# Designing a minibinder against an FHA domain-containing protein

The target is an FHA domain-containing protein from a candidate division KSB1 bacterium.

Target sequence: MELLLTLKAKLYDGSILTMHAEDTPLTFKTATGKSKIALRNVVSMKNVSHVVTLRENLWANRFEIEIINGGKLIGVPKSPRAIHLCNNGAFYTRGGLQLWEIDWLEVERSHPKNFANC

Starting binder sequence: QPTPIQRIANLIKTFQARAKALIDEAKDLFKNGGTPSNPDAAYAEDDDDDKPPLSKEEIRRRLRRAMKELIRFFLERLRRLIAELQ

The two are predicted to dock like this:
Amino acid sequence: MELLLTLKAKLYDGSILTMHAEDTPLTFKTATGKSKIALRNVVSMKNVSHVVTLRENLWANRFEIEIINGGKLIGVPKSPRAIHLCNNGAFYTRGGLQLWEIDWLEVERSHPKNFANC
Amino acid sequence: QPTPIQRIANLIKTFQARAKALIDEAKDLFKNGGTPSNPDAAYAEDDDDDKPPLSKEEIRRRLRRAMKELIRFFLERLRRLIAELQ
Repeated sequence: MELLLTLKAKLYDGSILTMHAEDTPLTFKTATGKSKIALRNVVSMKNVSHVVTLRENLWANRFEIEIINGGKLIGVPKSPRAIHLCNNGAFYTRGGLQLWEIDWLEVERSHPKNFANC
Repeated sequence: QPTPIQRIANLIKTFQARAKALIDEAKDLFKNGGTPSNPDAAYAEDDDDDKPPLSKEEIRRRLRRAMKELIRFFLERLRRLIAELQ
């Protein structure tokens, strides 16, 4: 069964875009340790602060992440740095939607009849 | 939806804020002997629970690397935005 993920994202340049994405497993550092969350299980991600740490060689956003089972957590992305997009040419950046560019993100799931993506 | 000029301005503003944050952390580390004054609680539970203080040389090296990476990301994004205008 094919799953289509549709993202609505506000970027730090102020634009709001709608795009289709691959189910990217995302690893976050949270207060309880590392959490791996598949994009298909994400409802939303909202930037709550900017994180810079030279001790970890890390420059990132801290997100509040809402999960489809109703849970919320706060975490900083560890890997990957980007969400892989369907038809990811030179549209944004090489390698997809960069997590550091996202002010907020909403994810919708669907199973279209004519599925020929990614 | 912002205009292309507004998008460029927003990117520059974001870059300036992120660059300032890197510089401010470096200043804090210099003042606090290579450790942060207010460690980020979300990172306090990293698998490495023994993190030695950074030397002044290491702080400078990491700041240069982080700034270079930040500049590269913003220039790549800015270049693409300008190309959309053409």

Every structure and binding outcome described here is computed rather than measured.

## Step 1: Pro2→Leu, Arg18→Ala, Arg62→Lys

This variant is expected to be a weaker binder than the starting design, which remains the current lead. In helix 1, Arg18 lies against target Tyr12, His50 and Trp59 and hydrogen-bonds to His50 and Asn61; alanine keeps none of this. In helix 3, Lys62 lacks arginine's hydrogen bonds to the target backbone, while Leu2, in the opening loop, loses target Ser15. Truncating Arg18 is a plausible cause, though it is not tested alone.

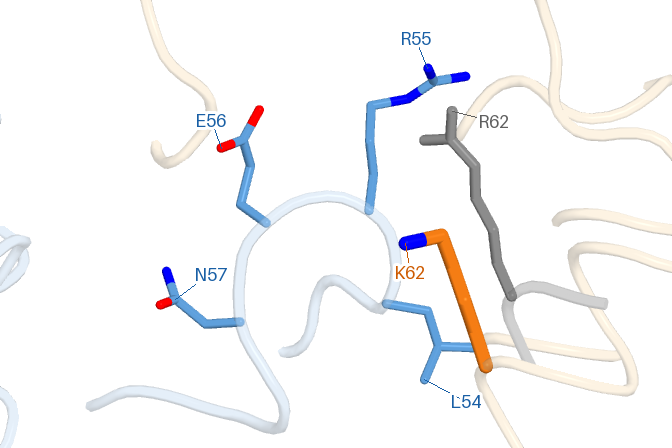
Binder Arg62→Lys near target Leu54, Arg55 and Asn57, with the old side chain gray, the new one orange and target residues blue. In every panel, a dashed line is a polar contact in that particular model; only those that persist from model to model count as bonds in the text.

## Step 2: Pro2→Thr, Pro52→Asp, Leu70→Met

Predicted binding is about the same, so the current lead stays. Loop residue Asp52 adds a backbone hydrogen bond to target Arg55, and Met70 in helix 3 covers target Trp59 as leucine does. Losses may offset the gain: Thr2 gives up target Ser15, and binder Arg7 loses its salt bridge to target Asp13.

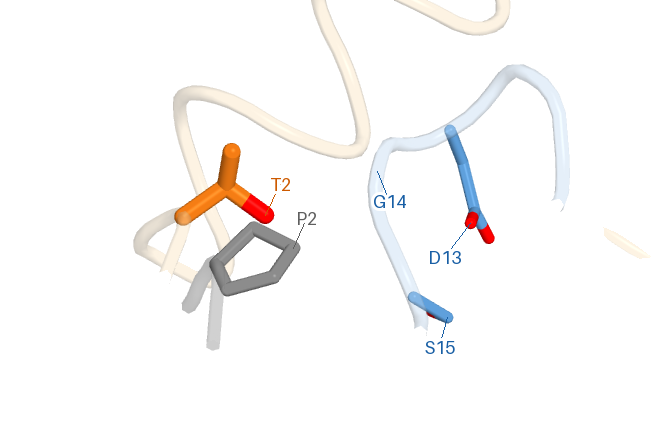
Pro2→Thr beside target Asp13, Gly14 and Ser15.

## Step 3: Glu45→Ile, Arg62→Lys, Phe74→Val

No real change in binding is expected, and nothing is kept. Loop position 45 trades target Lys29 and Ala31 for Glu56, while position 74 has no lasting contact either way. Lys62 again forfeits arginine's hydrogen bonds, suggesting they are dispensable.

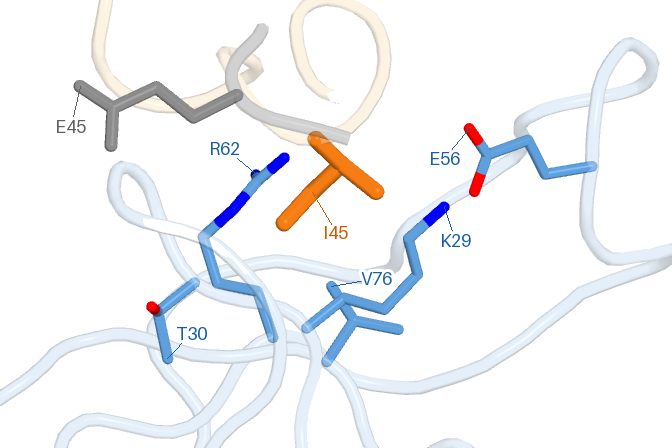
Glu45→Ile near target Lys29 and Glu56, with the old binder overlaid on the new pose.

## Step 4: Arg18→Phe, Arg65→Gly, Arg80→His

The variant is expected to match the current lead and is set aside. Phe18 cannot make arginine's side-chain hydrogen bonds, but it nestles among target His50, Trp59, Ala60 and Trp100, so aromatic packing may compensate. In helix 3, Gly65 removes only a marginal contact, and position 80 moves from target Tyr92 and Thr93 to Phe91.

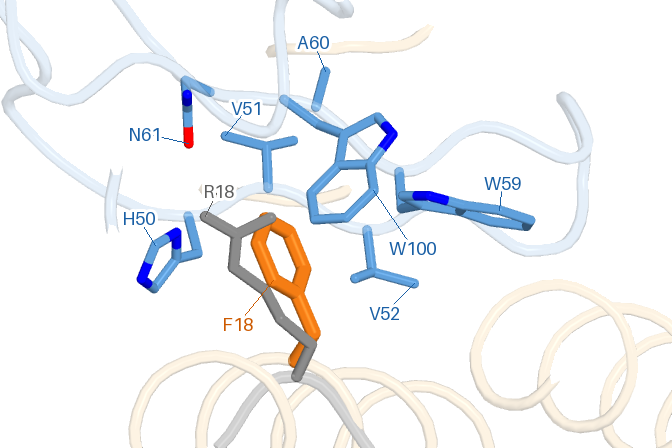
Arg18→Phe among target His50, Trp59, Ala60 and Trp100.

## Step 5: Asp46→Glu, Lys51→Ala, Arg80→Lys

Expected binding holds level, leaving the current lead in place. Loop residue Ala51 loses lysine's salt bridge to target Glu56, and Lys80 lets go of target Tyr92 and Thr93. Position 46 no longer holds a negative charge near that same Glu56, which may relieve some repulsion.

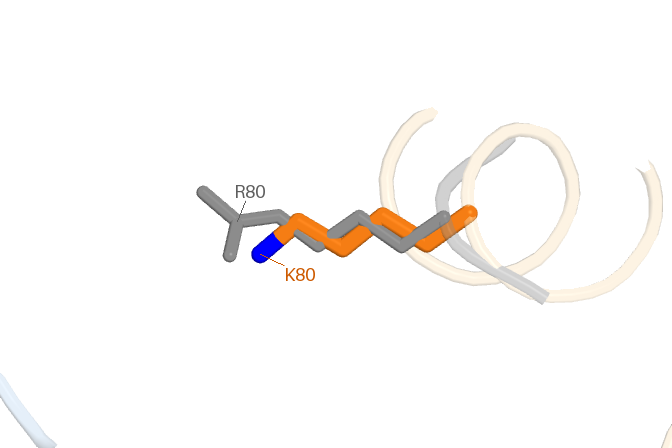
Arg80→Lys, with the old binder overlaid on the new pose and no target residue near enough to draw.

## Step 6: Asp40→Leu, Lys51→Leu, Arg65→Lys

Neither a stronger nor a weaker binder is expected, so these replacements are dropped. Leu40 in helix 2 rests against target Arg62 instead of forming a salt bridge. Leu51 loses its charge pairing but keeps the backbone hydrogen bond to target Arg55, and position 65 stays peripheral. Neither salt bridge appears essential here.

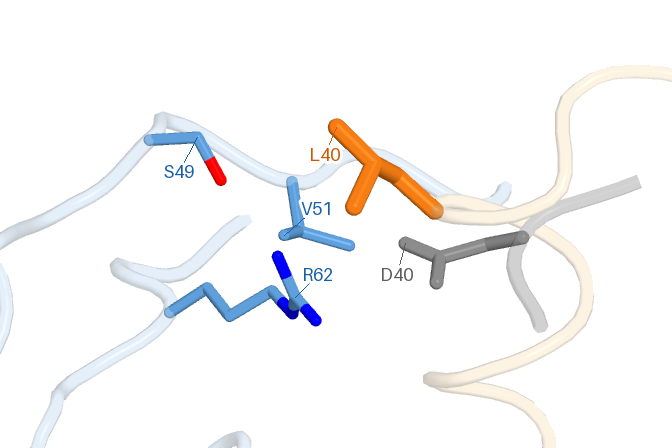
Asp40→Leu beside target Ser49, Val51 and Arg62.

## Step 7: Tyr43→Leu, Phe73→His, Arg77→Lys

This design is expected to be a stronger binder and becomes the current lead, carrying all three replacements. In helix 2, the smaller Leu43 keeps target Lys29 and Val76 while exchanging Val51 and Leu58 for Thr30. In helix 3, His73 still meets target Trp100, and Lys77 pairs with target Glu101 but no longer Asp13.

Elsewhere, binder Asp40 gains a hydrogen bond to target Ser49, and binder Asp46 a salt bridge to target Lys78. Helix 2 and its loop may settle more favorably, but no single replacement can take the credit.

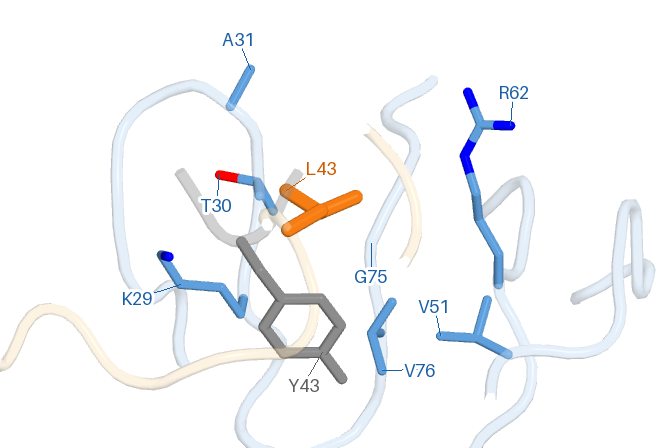
Tyr43→Leu near target Lys29, Thr30, Val51 and Val76.

## Step 8: Arg7→Asn, Ala21→His, Asp40→Glu

A far weaker binder is expected, and the step 7 design stays. In helix 1, neutral Asn7 cannot form the salt bridge to target Asp13, and the binder's first two residues also lose contacts. The longer Glu40 loses aspartate's bonds to target Ser49 and Arg62. His21 gains a hydrogen bond to the backbone of target His50, apparently too little to compensate.

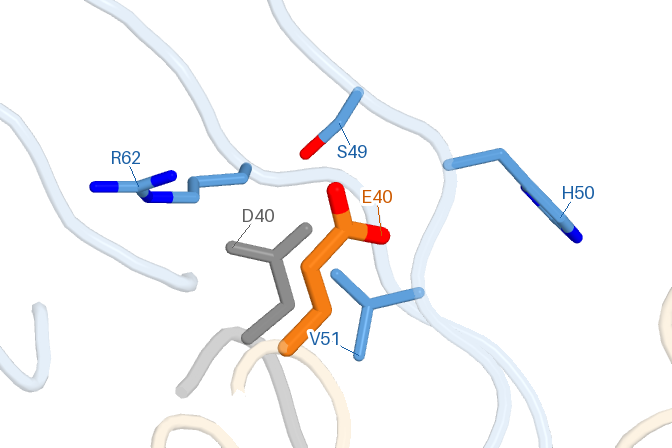
Asp40→Glu near target Ser49, His50, Val51 and Arg62.

## Step 9: Gln1→Phe, Glu25→Gln, Lys51→Glu

The result is expected to be a weaker binder and is discarded. Phe1 loses the hydrogen bond to the backbone of target Ile16. Reversing the charge at 51 switches its salt bridge from target Glu56 to Arg55, and binder Asp46 parts from target Lys78. These changes may outweigh new hydrogen bonds from Gln25, in helix 1, to the target backbone at Val52 and Leu54.

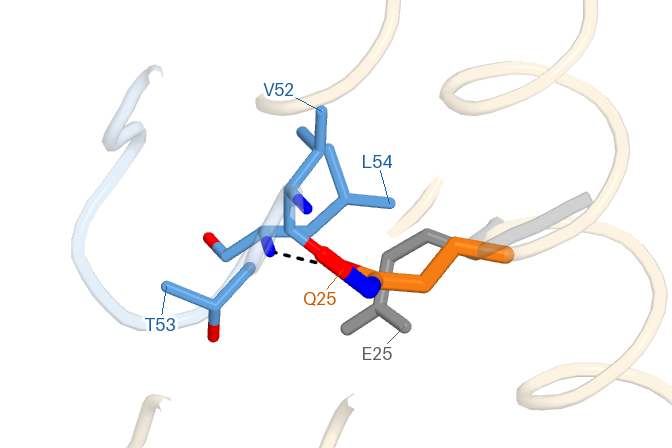
Glu25→Gln alongside target Val52, Thr53 and Leu54.

## Step 10: Gln1→Trp, Ala17→Val, Ile59→Asn

Binding is expected to be far weaker, so the current lead stands. Beforehand, Gln1 hydrogen-bonds to target Ile16, while Ala17 in helix 1 and Ile59 in helix 3 only graze the target. The variant cannot be placed reliably, so contacts cannot explain the result.

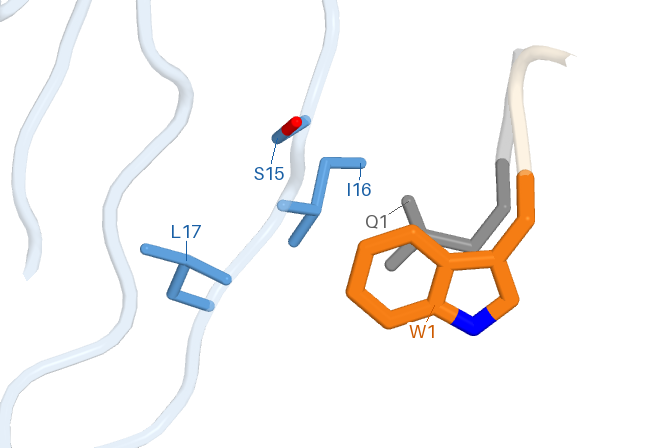
Gln1→Trp with target Ser15, Ile16 and Leu17.

## Step 11: Arg18→Ile, Leu43→Lys, Asp47→Glu

These replacements leave expected binding about unchanged and are not retained. Ile18 loses arginine's hydrogen bonds but lies against target His50 and Trp59, again suggesting that nonpolar packing can substitute. At target Lys29, Lys43 makes a backbone hydrogen bond in place of leucine's packing, and loop residue Glu47 keeps contact without aspartate's salt bridge.

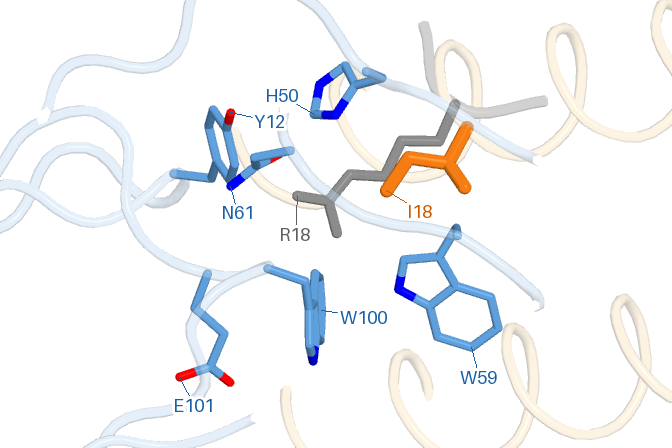
Arg18→Ile among target Tyr12, His50, Trp59 and Trp100.

## Step 12: Arg18→His, Thr35→Ser, Leu43→Pro

This combination is expected to be a far weaker binder and is dropped. His18 still hydrogen-bonds to target His50 but loses Tyr12 and Trp100, while loop residue Ser35 gives up very little. Pro43 only skims the target, and nearby binder Glu45 loses its backbone hydrogen bond to target Lys29. Proline restricts the backbone and lacks an amide hydrogen, so it may distort helix 2.

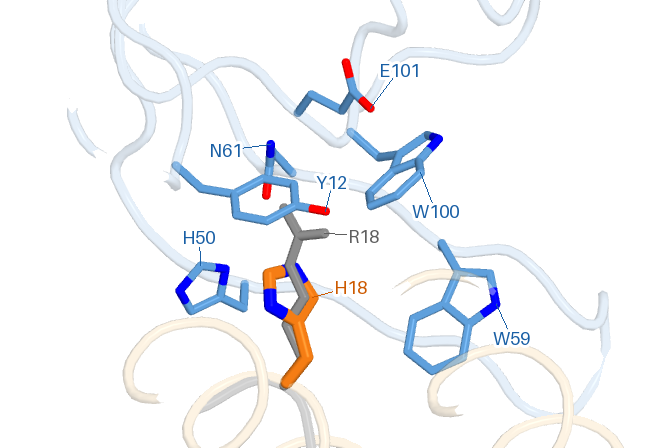
Arg18→His near target Tyr12, His50, Trp59 and Trp100.

## Step 13: Arg7→Gln, Asp40→Phe, Ala66→Leu

The prediction is for a weaker binder, leaving the current lead unchanged. Gln7 touches target Asp13 without a salt bridge, and Phe40 loses the polar bonds to target Ser49 and Arg62. Leu66 in helix 3 reaches much further than alanine, meeting target Leu54 and Asn57 through Trp59, yet does not rescue the design. As in step 8, positions 7 and 40 change together, so their effects cannot be separated.

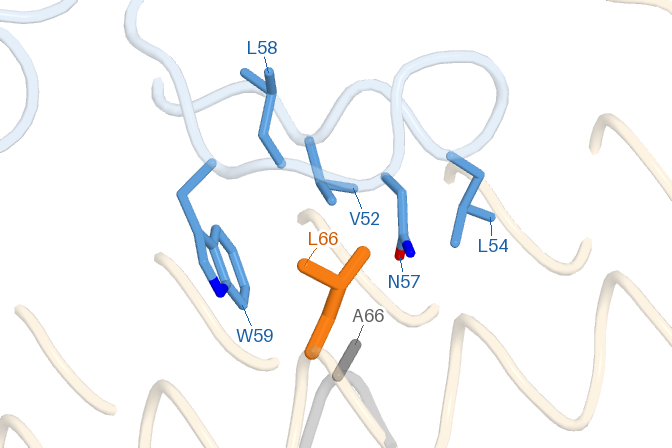
Ala66→Leu beside target Leu54, Asn57, Leu58 and Trp59.

## Step 14: Leu11→Phe, Arg18→Ala, Leu29→Gln

These helix 1 replacements are expected to give a weaker binder and are not kept. Phe11 reaches target Trp100, but Ala18 touches only target Trp59, and polar Gln29 largely withdraws from target Leu54 and Arg55. Both variants containing Ala18 fare worse, suggesting that a methyl group is too small for this aromatic patch.

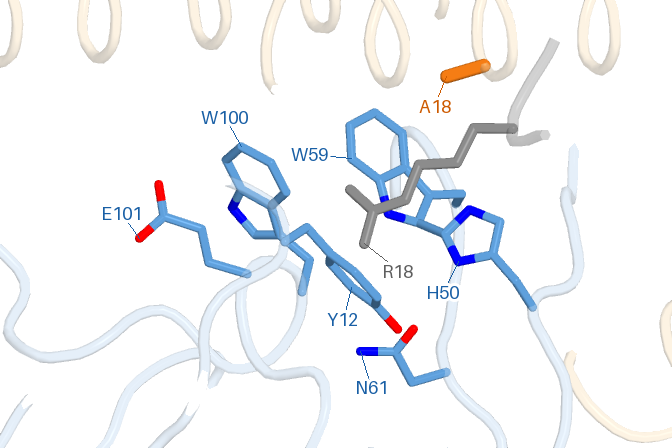
Arg18→Ala near target Tyr12, His50, Trp59 and Trp100.

## Step 15: Ala41→His, Leu43→Trp, Glu45→Lys

Expected binding is on a par with the current lead, which stays. Position 41 in helix 2 remains marginal, Trp43 merely brushes the surface that leucine rests on, and Lys45 loses bonds to target Lys29 and Arg55. New hydrogen bonds from binder Glu25 to the backbone of target Thr53 and Leu54 may help balance this.

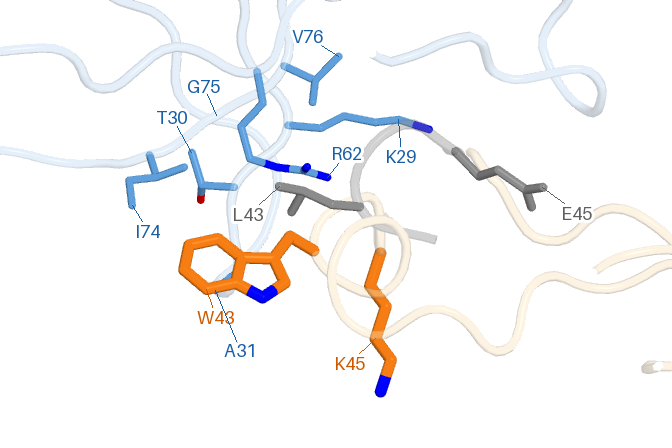
Leu43→Trp and Glu45→Lys near target Lys29, Thr30, Ala31 and Val76.

## Step 16: Thr14→Val, Arg18→Tyr, Glu25→Asn

A far stronger binder is expected, and all three helix 1 replacements enter the current lead. Val14 keeps threonine's contact with target Tyr12, using a wholly nonpolar side chain. Tyr18 gives up arginine's hydrogen bonds to target His50 and Trp100 but packs among His50, Trp59, Ala60 and Trp100, as Phe18 does in step 4. Unlike phenylalanine, it also hydrogen-bonds to target Asn61 and the Ala60 backbone.

Where Glu25 only leans on target Leu54, the shorter Asn25 hydrogen-bonds to the target backbone at Val52 and Leu54. Binder Leu11, Ala17 and Ala21 also gain packing, suggesting a closer fit along the helix, although binder Leu43 loses some. Tyrosine's ring and hydroxyl offer an attractive explanation, but the gain belongs to the three replacements together.

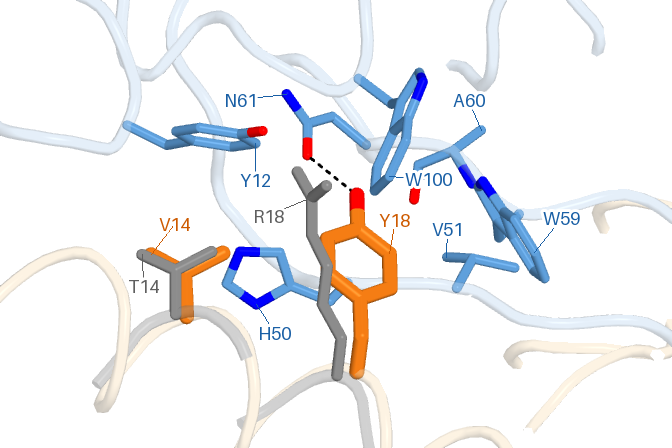
Arg18→Tyr and Thr14→Val among target Tyr12, His50, Trp59, Ala60, Asn61 and Trp100.

## The final design

The step 16 design is the best overall and is expected to be a far stronger binder than the start. It carries Thr14→Val, Arg18→Tyr, Glu25→Asn, Tyr43→Leu, Phe73→His and Arg77→Lys.

Final binder sequence: QPTPIQRIANLIKVFQAYAKALIDNAKDLFKNGGTPSNPDAALAEDDDDDKPPLSKEEIRRRLRRAMKELIRHFLEKLRRLIAELQ

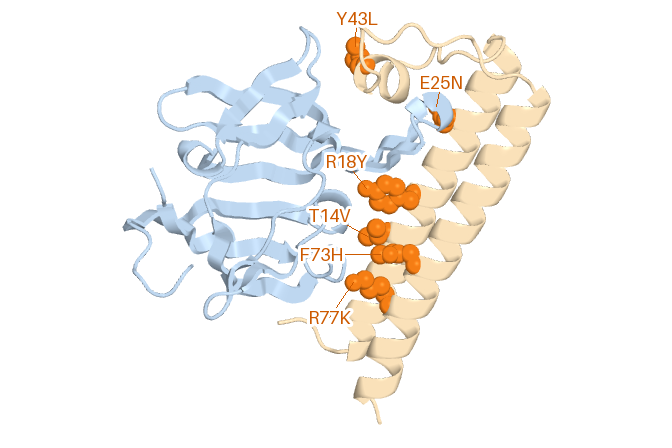
The final complex, with the target pale blue, the binder pale orange and side chains that differ from the start as orange spheres.

## What this target wants from a binder

The predictions favor a closely fitting helix 1. Its center is position 18, where tyrosine supplies both aromatic packing and hydrogen bonds. Around it, the favored design has nonpolar Val14 on target Tyr12, a short amide at 25 against the target backbone, Leu29 on target Leu54, and a positive Arg7 facing target Asp13.

Support comes from helix 2 and its loop, with leucine at 43 and acidic residues at 40 and 45 to 47 facing target lysines and arginines. In helix 3, His73 meets target Trp100 and Lys77 pairs with target Glu101. Several of these supporting contacts can be traded with little predicted effect.

The predictions argue against alanine at 18, proline at 43, bulky aromatics at 1, and replacing Arg7 and Asp40 together. Each warning is an inference, since every variant changes several residues at once.